# Designing an antibody Fv against RutC

The target is aminoacrylate peracid reductase RutC: MSTTPTADDNGITRYGVAGGTGQGGSHMPFARAVAADGWLHVSGQVPMENGEVVEGGIVTQSHKAIQQVLAILKEAGYGPEHVVRCGVWLDDARDFASFNKVFKEYFGENPPARACVQSSLVVDAKVEVDCIAYKRPHAAPANAG

The starting Fv, numbered sequentially along each chain: VH: EVQLVQSGAEVKKPGASVKVSCKASGYTFTDFDIYWVRQAPGQGLEWIGEIDPANGLTNFNEKFKSRATLTVDTSTSTAYLELSSLRSEDTAVYYCARLPQLKYWGQGTLVTVSS VL: DIQMTQSPSSLSASVGDRVTITCKASQNISNVLAWFQQKPGKAPKGLIYSTDLLNSGVPSRFSGSGSGTDFTLTISSLQPEDFATYYCQQRGEDSSTFGQGTKVEIK

Folding the sequences together gives this model.
């Protein structure tokens, strides 16, 4: 229970700055995630730990990147079932099948819309993943029981 | 409701083979891998292998690779495990389960190997 | 092969107790670590996947944590239906291994 941000005057909540998992906030010109009206936009996650890309191939790095996205979702009160879209960037298009097997582990029951493209990344990583999640605002008062 | 229903108990002699079936319902069979595990009496769980029903590709525990065969019949939504050259230590309950989170399991199939 | 070692192998506890079970991998794993509950005569039931994600329908008293080689399942307030054997499992690209199990008994 540390940094639970509140919405600004425009109804926008920004997650970042203080510690936590994933890229964004602090000294960077982008937040870890931004929320408005039940929507949560999560910044692209590259598989990093302690400022360095994790060792391993696409399977290890895909797990790490997705786990970073899910940690940011959890911080904001979201789960994988709320994810409606993912963006995926693969450094090597030949990793597509291996990435998909990992991706299905987290999203196979509730698959989001997805774009997956080959592209070099700004760090020496094999994959980057972002997402958009949705949760209906103000659902709580319907349950009186 | 997702269900995995397995074939009934089997008694086999050493050297024989057994084929256990696992019929899936309540979801699109080809969307998720089928995972096979066994549990000897009084023992823990042991992974045998897994199969992707969409393309038939398999991954095996090396211990079983030479004796185990995993297949699917997509027309009946059924997965099969066949284990050959049976020995007494193959006596176990054999389970199928659905990946990725192994939330759904079959009821188990007891295979007894005795002379 | 990666070995998964659980501690303790058994424990006795009362309803309402906080129970902690540990699982140690023989080498670093990528946090693809699951926890299962099994009652006598029944198939295992998946509780947690990816170290700390609860399967749907699993009560919030169950939680997972850990990284690298050391992982923990915690039951914050033990209930009568929680007396069972618990297994951890790692899944890698070419391997999948279970711990030997931890039996949680009524005391």
């Amino acid at each position: 229970m540390s940094t639970t941000p509140t919405a600004d005057d425009n109804g926008i909540t920004r997650y970042g700055v203080a510690g936590g998992t994933g890229q964004g906030g602090s000294h960077m010109p982008f937040a870890r995630a931004v929320a408005a009206d039940g929507w949560l936009h999560v910044s692209g996650q590259v598989p990093m730990e302690n400022g360095e890309v994790v060792e391993g191939g696409i399977v290890t790095q895909s797990h790490k990147a997705i786990q970073q996205v899910l940690a940011i979702l959890k911080e904001a009160g979201y789960g994988p079932e709320h994810v409606v879209r993912c963006g995926v960037w693969l450094d090597d298009a030949r990793d597509f099948a291996s990435f998909n097997k990992v991706f299905k582990e987290y999203f196979g029951e509730n698959p989001p819309a997805r774009a997956c493209v080959q592209s070099s990344l700004v760090v020496d990583a094999k994959v980057e993943v972002d997402c958009i999640a949705y949760k209906r605002p103000h659902a709580a008062p319907a349950n009186a029981g | 409701e997702v269900q995995l229903v397995q074939s009934g108990a089997e008694v086999k002699k050493p050297g024989a083979s057994v084929k256990v079936s696992c019929k899936a319902s309540g979801y699109t069979f080809t969307d998720f891998d089928i995972y096979w595990v066994r549990q000897a009496p009084g023992q823990g769980l042991e992974w045998i292998g897994e199969i992707d029903p969409a393309n038939g590709l398999t991954n095996f525990n090396e211990k079983f690779k030479s004796r185990a065969t995993l297949t699917v019949d997509t027309s009946t939504s059924t997965a099969y495990l066949e284990l050959s050259s049976l020995r007494s230590e193959d006596t176990a309950v054999y389970y199928c389960a659905r990946l990725p989170q192994l939330k759904y399991w079959g009821q188990g199939t007891l295979v007894t190997v005795s002379s | 092969d990666i070995q998964m070692t659980q501690s303790p192998s058994s424990l006795s506890a009362s309803v309402g107790d906080r129970v902690t079970i540990t699982c140690k991998a023989s080498q670093n794993i990528s946090n693809v670590l699951a926890w299962f509950q099994q009652k006598p005569g029944k198939a295992p039931k998946g509780l947690i996947y990816s170290t700390d994600l609860l399967n749907s329908g699993v009560p919030s008293r169950f939680s997972g944590s850990g990284s690298g080689t050391d992982f923990t399942l915690t039951i914050s307030s033990l209930q009568p239906e929680d007396f069972a054997t618990y297994y951890c499992q790692q899944r890698g690209e070419d391997s999948s291994t279970f711990g030997q199990g931890t039996k949680v008994e009524i005391k």

Every structure and binding outcome here is predicted by computation, not measured.

## 1. Light Leu53Ile

The light Leu53Ile variant's predicted affinity stays about level with the running best, the starting design. In CDR-L2, leucine only grazes target Leu70 and Tyr106, while isoleucine packs against Leu70. The side chains match in size and hydrophobicity, so the swap probably just redistributes a small contact. Leucine stays.

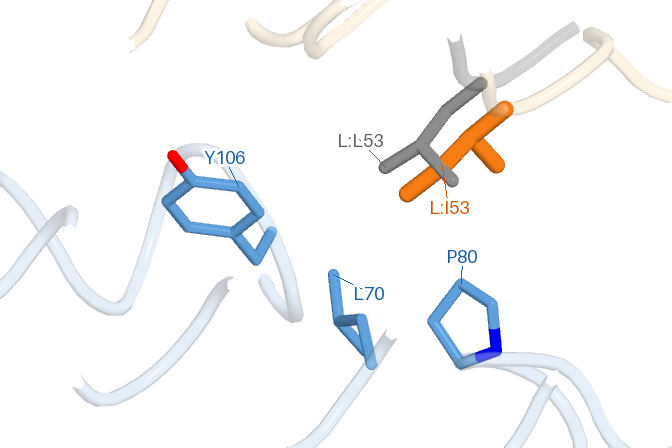
Light Leu53Ile near target Leu70, Pro80 and Tyr106, with the old side chain gray, the new one orange and target residues blue. In every panel, a dashed line is a polar contact in that particular model; only those that persist from model to model count as bonds in the text.

## 2. Heavy Ala54Gly + heavy Gln101Ser + light Arg91Glu

In this variant, predicted binding is far weaker than in the running best. Before mutation, heavy Ala54 in CDR-H2 has no lasting target contact, heavy Gln101 in CDR-H3 hydrogen-bonds to the backbone of target Glu105, and light Arg91 in CDR-L3 forms a salt bridge with that same glutamate.

Afterward, the complex cannot be modelled with confidence. Serine may be too short to reach the backbone, and a glutamate facing Glu105 could repel it, but the three effects cannot be separated. None is kept.

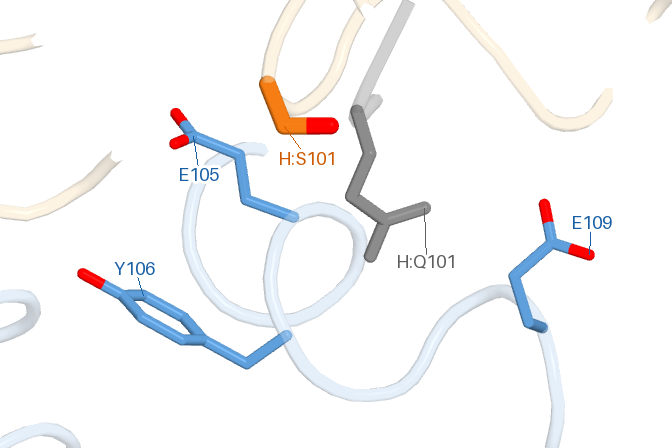
Heavy Gln101Ser with target Glu105, Tyr106 and Glu109.

## 3. Heavy Phe32Tyr

Heavy Phe32Tyr is predicted to enhance affinity. In CDR-H1, phenylalanine rests on target Gly108, whereas tyrosine lies against target Lys104. A lysine's long hydrocarbon stem makes a good surface for an aromatic ring, and tyrosine's hydroxyl tolerates polar surroundings.

Elsewhere, heavy Asp52 gains a salt bridge to target Lys101, light Tyr49 packs against target Glu105, and light Ser50 hydrogen-bonds to target Tyr106. Heavy Arg98 loses its salt bridge to target Glu109, and heavy Pro100 leaves Lys104. The benefit probably comes from this whole exchange. The variant becomes the running best.

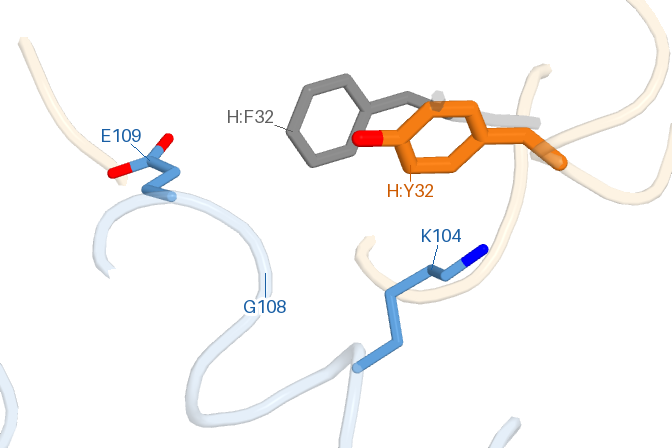
Heavy Phe32Tyr with target Lys104, Gly108 and Glu109.

## 4. Heavy Gln101Arg + light Asn31Thr + light Glu93Ser

This combination is likely a major setback for binding. In the running best, heavy Gln101 bonds to the backbone of target Glu105, and light Asn31 in CDR-L1 just brushes target Gln67. Light Glu93 in CDR-L3 does much more: it hydrogen-bonds to the backbones of target Gly57 and Thr60 and to the Thr60 side chain, and packs against Gly57 and Val59.

No reliable binding arrangement emerges for the variant. Serine probably cannot span the Glu93 network, and arginine may crowd the glutamine's place, though neither is tested alone. All three mutations are dropped.

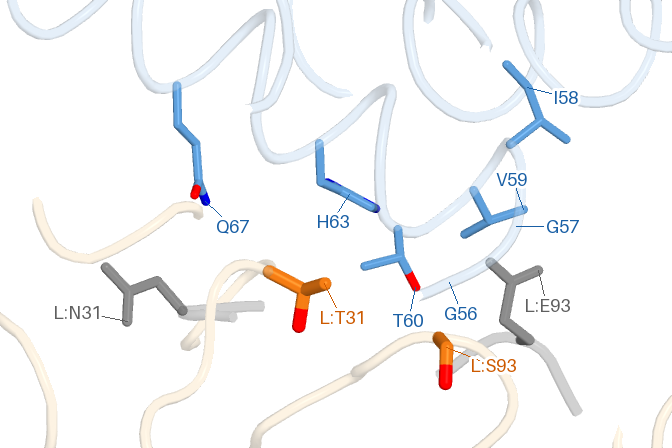
Light Glu93Ser and light Asn31Thr with target Gly56 through Thr60, His63 and Gln67.

## 5. Heavy Asp52Val + heavy Pro100Val + light Ser50Asp

Consider these three mutations together: they are predicted to hurt binding badly. Beforehand, heavy Asp52 in CDR-H2 pairs with target Lys101, and heavy Pro100 in CDR-H3 packs against target Glu105. Light Ser50 in CDR-L2 hydrogen-bonds to target Gln67 and Tyr106 and also rests against that tyrosine.

The variant's placement on the target is uncertain. Valine cannot form a salt bridge, removing proline may loosen the loop, and aspartate brings negative charge toward Glu105. Any of these could contribute, and the running best is unchanged.

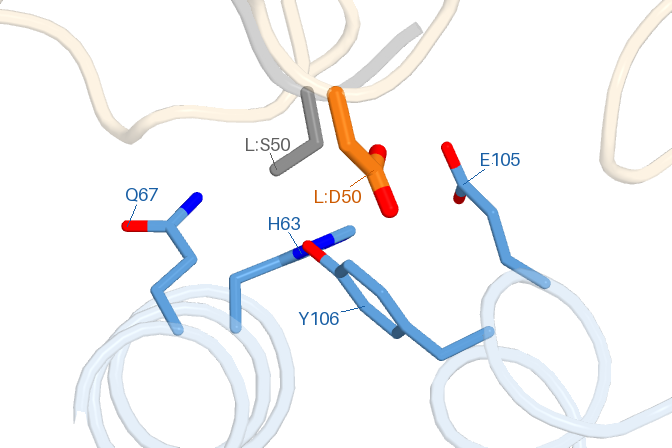
Light Ser50Asp, laid onto the earlier design's pose, with target His63, Gln67, Glu105 and Tyr106.

## 6. Light Asp52Ala

The light Asp52Ala variant's affinity probably stays level with the running best. This CDR-L2 aspartate makes only glancing contact with target Lys74, and alanine makes no consistent contact. Opposite charges that hardly meet seem to contribute little. Aspartate is retained.

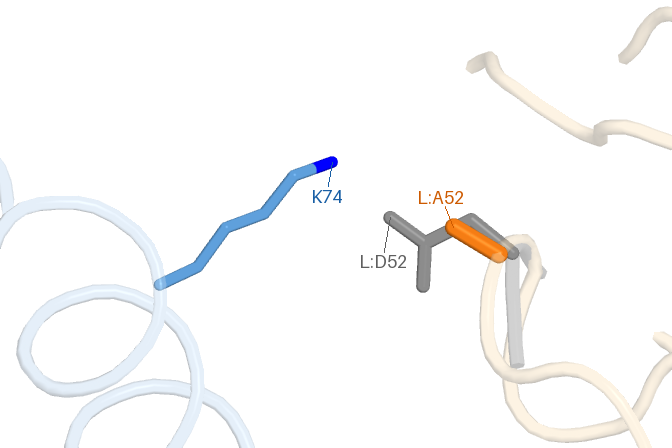
Light Asp52Ala with target Lys74.

## 7. Light Arg91Lys

In the light Arg91Lys variant, predicted binding is about as strong as in the running best. Arginine forms a salt bridge with target Glu105, while lysine holds no steady contact. The bridge therefore looks dispensable, at least while the position stays positive and can attract the glutamate from a distance. Arginine remains.

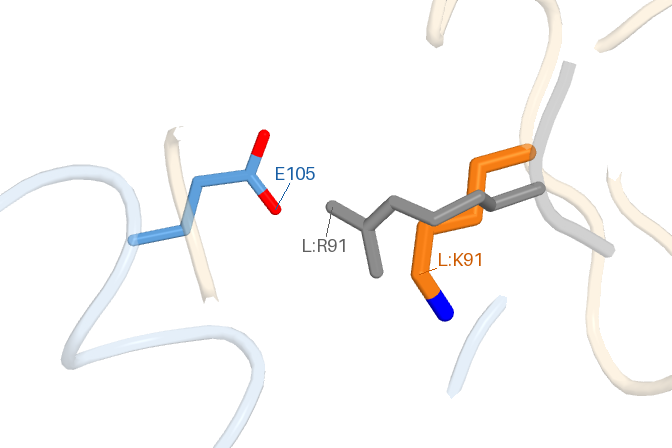
Light Arg91Lys with target Glu105.

## 8. Heavy Tyr32Trp

Heavy Tyr32Trp is predicted to reduce affinity. Tyrosine packs against target Lys104, and the larger tryptophan covers both Lys104 and Gly108. Heavy Arg98 regains its bridge to target Glu109, and light Asp52 gains a backbone hydrogen bond with target Lys74.

However, light Tyr49 loses its packing on target Glu105, and light Ser50 loses both its hydrogen bond and its packing with target Tyr106. Those light-chain contacts arrived with Tyr32, which suggests that this ring influences how both chains sit. Tyrosine stays.

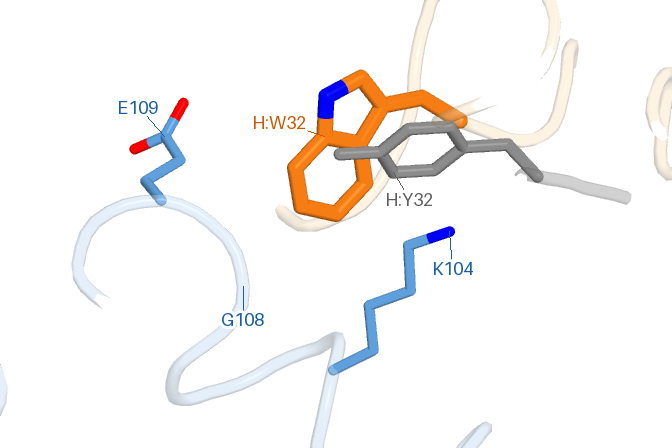
Heavy Tyr32Trp with target Lys104, Gly108 and Glu109.

## 9. Light Leu53Phe

Light Leu53Phe is likely a severe setback for binding. Leucine now packs against target Tyr106, whereas phenylalanine reaches target Leu70 and Pro80, and the Fv shifts. Light Tyr49 comes off target Glu105, light Ser50 loses its hydrogen bond to target Gln67, and light Glu93 stops packing on target Gly57.

Since isoleucine is tolerated here, the problem is probably the ring's bulk and shape. The mutation is discarded.

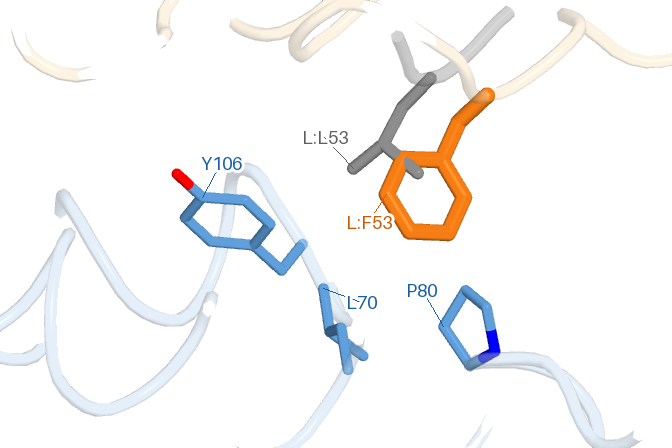
Light Leu53Phe with target Leu70, Pro80 and Tyr106.

## 10. Light Glu93Asp

Take light Glu93Asp: it is predicted to hurt binding. Glutamate hydrogen-bonds to target Gly57 and Thr60, where a loop enters a helix, while aspartate keeps only the packing against target Val59. Exposed backbone amides at the start of a helix suit a carboxylate, but aspartate, one carbon shorter, apparently cannot reach them. Glutamate stays.

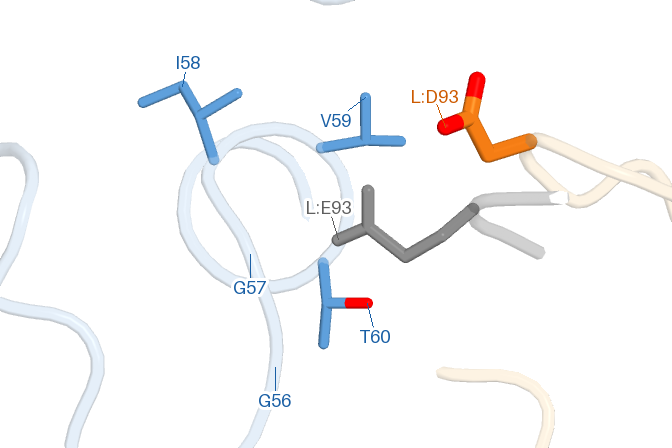
Light Glu93Asp with target Gly56, Gly57, Ile58, Val59 and Thr60.

## 11. Heavy Asp33Glu

The heavy Asp33Glu variant's predicted affinity falls far below the running best. Both acids form a salt bridge from CDR-H1 to target Lys101. With glutamate, however, heavy Asp52 loses its own bridge to that lysine, and light Glu93 loses its hydrogen bond and packing with target Gly57.

The extra length probably disturbs an arrangement in which two short acids share one lysine, with effects that spread across the interface. Aspartate is kept.

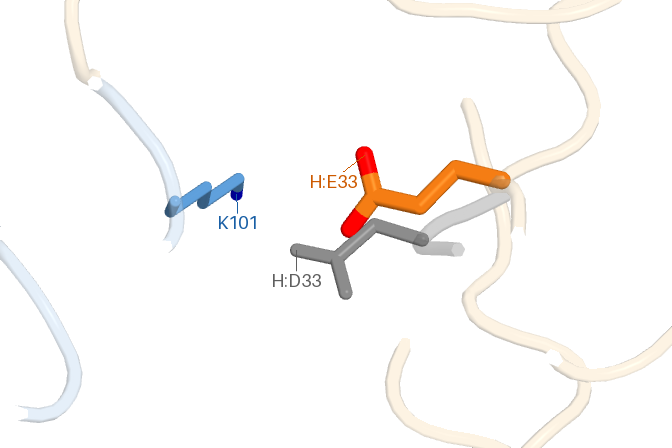
Heavy Asp33Glu with target Lys101.

## 12. Light Ser30Glu

With light Ser30Glu, modelled binding is about as strong as in the running best. This CDR-L1 serine lightly touches target Thr60 and Gln67. Glutamate packs against target Val54 and Thr60 and makes a backbone hydrogen bond with Gln67, while heavy Gln101 gains packing on target Glu105.

The new carboxylate also lies close to target Glu49, so repulsion may cancel the added contacts. The mutation is not adopted.

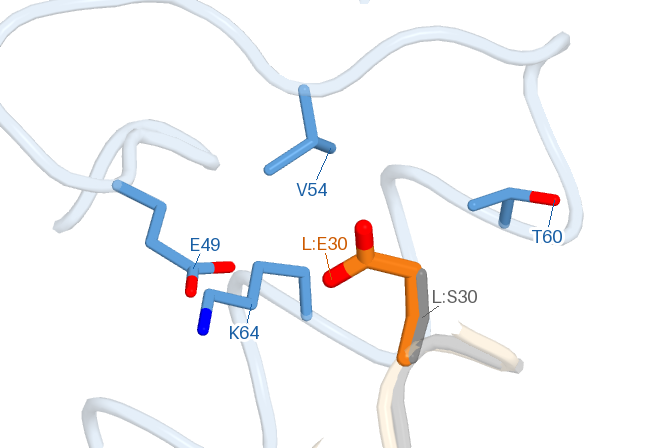
Light Ser30Glu with target Glu49, Val54, Thr60 and Lys64.

## 13. Light Glu93Gly

Light Glu93Gly is computed to lower affinity. The glutamate's hydrogen bonds to target Gly57 and Thr60 disappear, and glycine only skims target Val59 and Thr60. Together with the aspartate result, this suggests that the site needs a side chain long enough to make those bonds. Glutamate again stays.

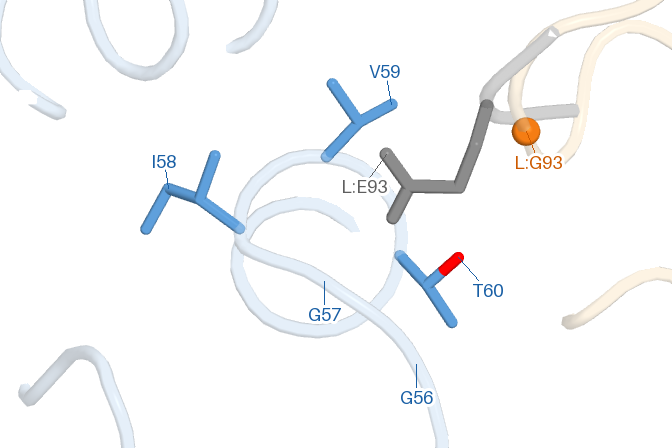
Light Glu93Gly with target Gly56, Gly57, Ile58, Val59 and Thr60.

## 14. Light Ser30Asn

Light Ser30Asn is likely an improvement in binding. Where serine barely reaches target Thr60 and Gln67, asparagine packs against Thr60 and makes a backbone hydrogen bond with Gln67. Heavy Pro100 also recovers its packing on target Lys104.

Asparagine offers much of what glutamate does here without putting negative charge near target Glu49, which plausibly explains the difference. This variant becomes the running best.

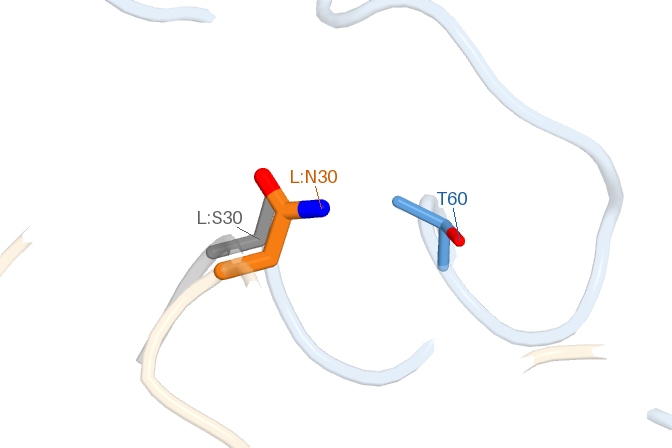
Light Ser30Asn with target Thr60.

## 15. Heavy Tyr32Met + heavy Asp33Ser + light Tyr49Val

Now consider this trio: it is predicted to weaken binding greatly. Heavy Met32 rests on target Gly108 instead of Lys104. Heavy Ser33 loses the aspartate's salt bridge and packing with target Lys101. Light Val49, a framework residue, loses the tyrosine's packing on target Glu105 and Tyr106.

The Fv moves, breaking the heavy Asp52 bridge to Lys101 and the hydrogen bonds from heavy Gln101 to Glu105 and from light Ser50 to target Gln67. Heavy Arg98 pairs with target Glu109 and light Asp52 gains a backbone hydrogen bond with target Lys74, evidently without compensating. No single mutation can be blamed, and none is carried forward.

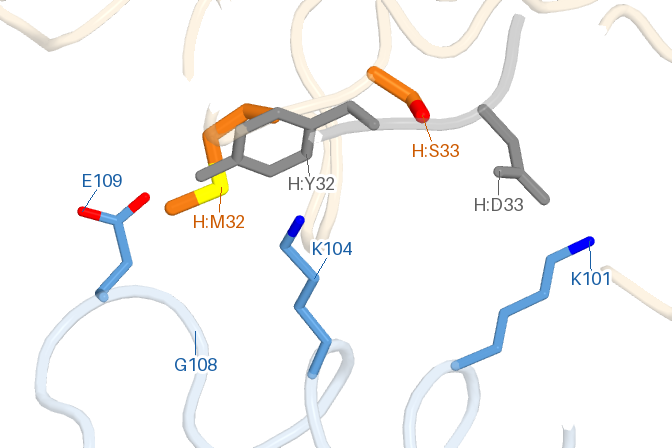
Heavy Tyr32Met and heavy Asp33Ser with target Lys101, Lys104, Gly108 and Glu109.

## 16. Heavy Ala54Glu + light Ile29Val + light Asn55Gln

This variant's affinity probably rises above the running best. The positions lie in CDR-H2, CDR-L1 and CDR-L2, respectively, and none contacts the target consistently before or after mutation. The contacts therefore do not explain the gain, and no one mutation can take the credit. All three enter the running best.

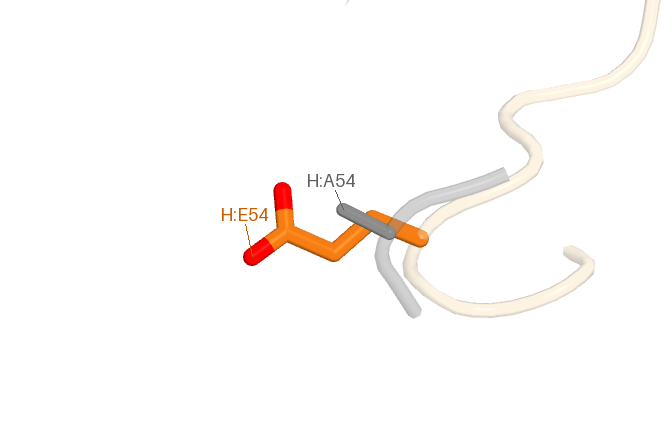
Heavy Ala54Glu, with no target residue close enough to be drawn.

## 17. Heavy Leu57Glu

In the heavy Leu57Glu variant, predicted binding is about as strong as in the running best. Neither side chain at this CDR-H2 position makes lasting contact with the target, which probably explains why so large a chemical change matters so little. Leucine is retained.

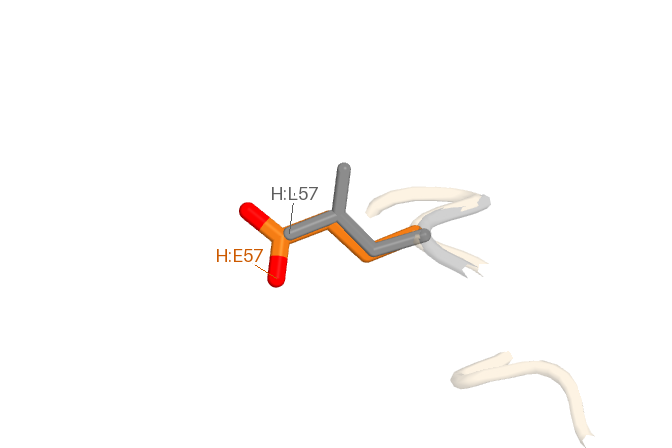
Heavy Leu57Glu, with no target residue close enough to be drawn.

## What this target wants from a binder

The best design overall is variant 16, carrying heavy Phe32Tyr + heavy Ala54Glu + light Ile29Val + light Ser30Asn + light Asn55Gln. It is predicted to bind far better than the starting design, through a confidently modelled interface.

Its sequence is: VH: EVQLVQSGAEVKKPGASVKVSCKASGYTFTDYDIYWVRQAPGQGLEWIGEIDPENGLTNFNEKFKSRATLTVDTSTSTAYLELSSLRSEDTAVYYCARLPQLKYWGQGTLVTVSS VL: DIQMTQSPSSLSASVGDRVTITCKASQNVNNVLAWFQQKPGKAPKGLIYSTDLLQSGVPSRFSGSGSGTDFTLTISSLQPEDFATYYCQQRGEDSSTFGQGTKVEIK

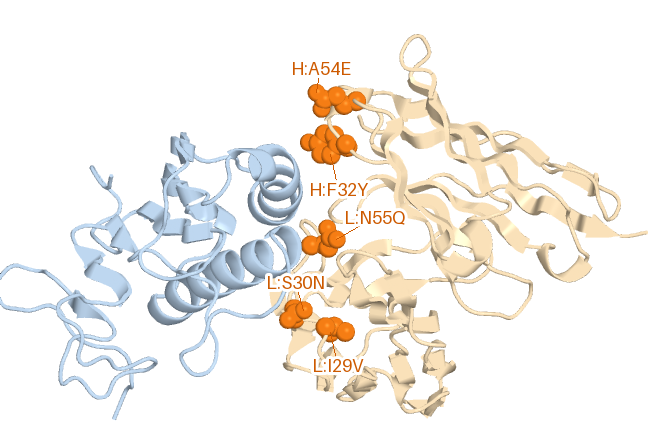
The whole final complex, with the target pale blue, the binder pale orange and side chains that differ from the start as orange spheres.

Along the target helix bearing Lys101 through Tyr106, the predictions favor short acids at heavy 33 and 52 to share Lys101, and tyrosine at heavy 32 against Lys104. Heavy Pro100 and Gln101 and light Tyr49 and Ser50 supply packing and hydrogen bonds around target Glu105 and Tyr106, although these four are only ever changed in combinations. Light 53 suits a medium-sized aliphatic side chain, and light 91 accepts either arginine or lysine.

On the neighboring target helix, the predictions favor glutamate at light 93, long enough to reach Gly57 and Thr60, and a neutral asparagine at light 30 beside Thr60 and Gln67. Light Val32 packs against target His63. In the final model, heavy Lys103 and light Ser56 also engage target Glu109, and light Asp52 pairs with target Lys74, though removing that acid earlier makes little difference.

The predictions argue against larger rings at heavy 32 or light 53, a longer acid at heavy 33 and a shorter side chain at light 93. An acid at light 30 brings no net gain. Above all, they favor side chains whose size and reach let both chains keep their contacts at once.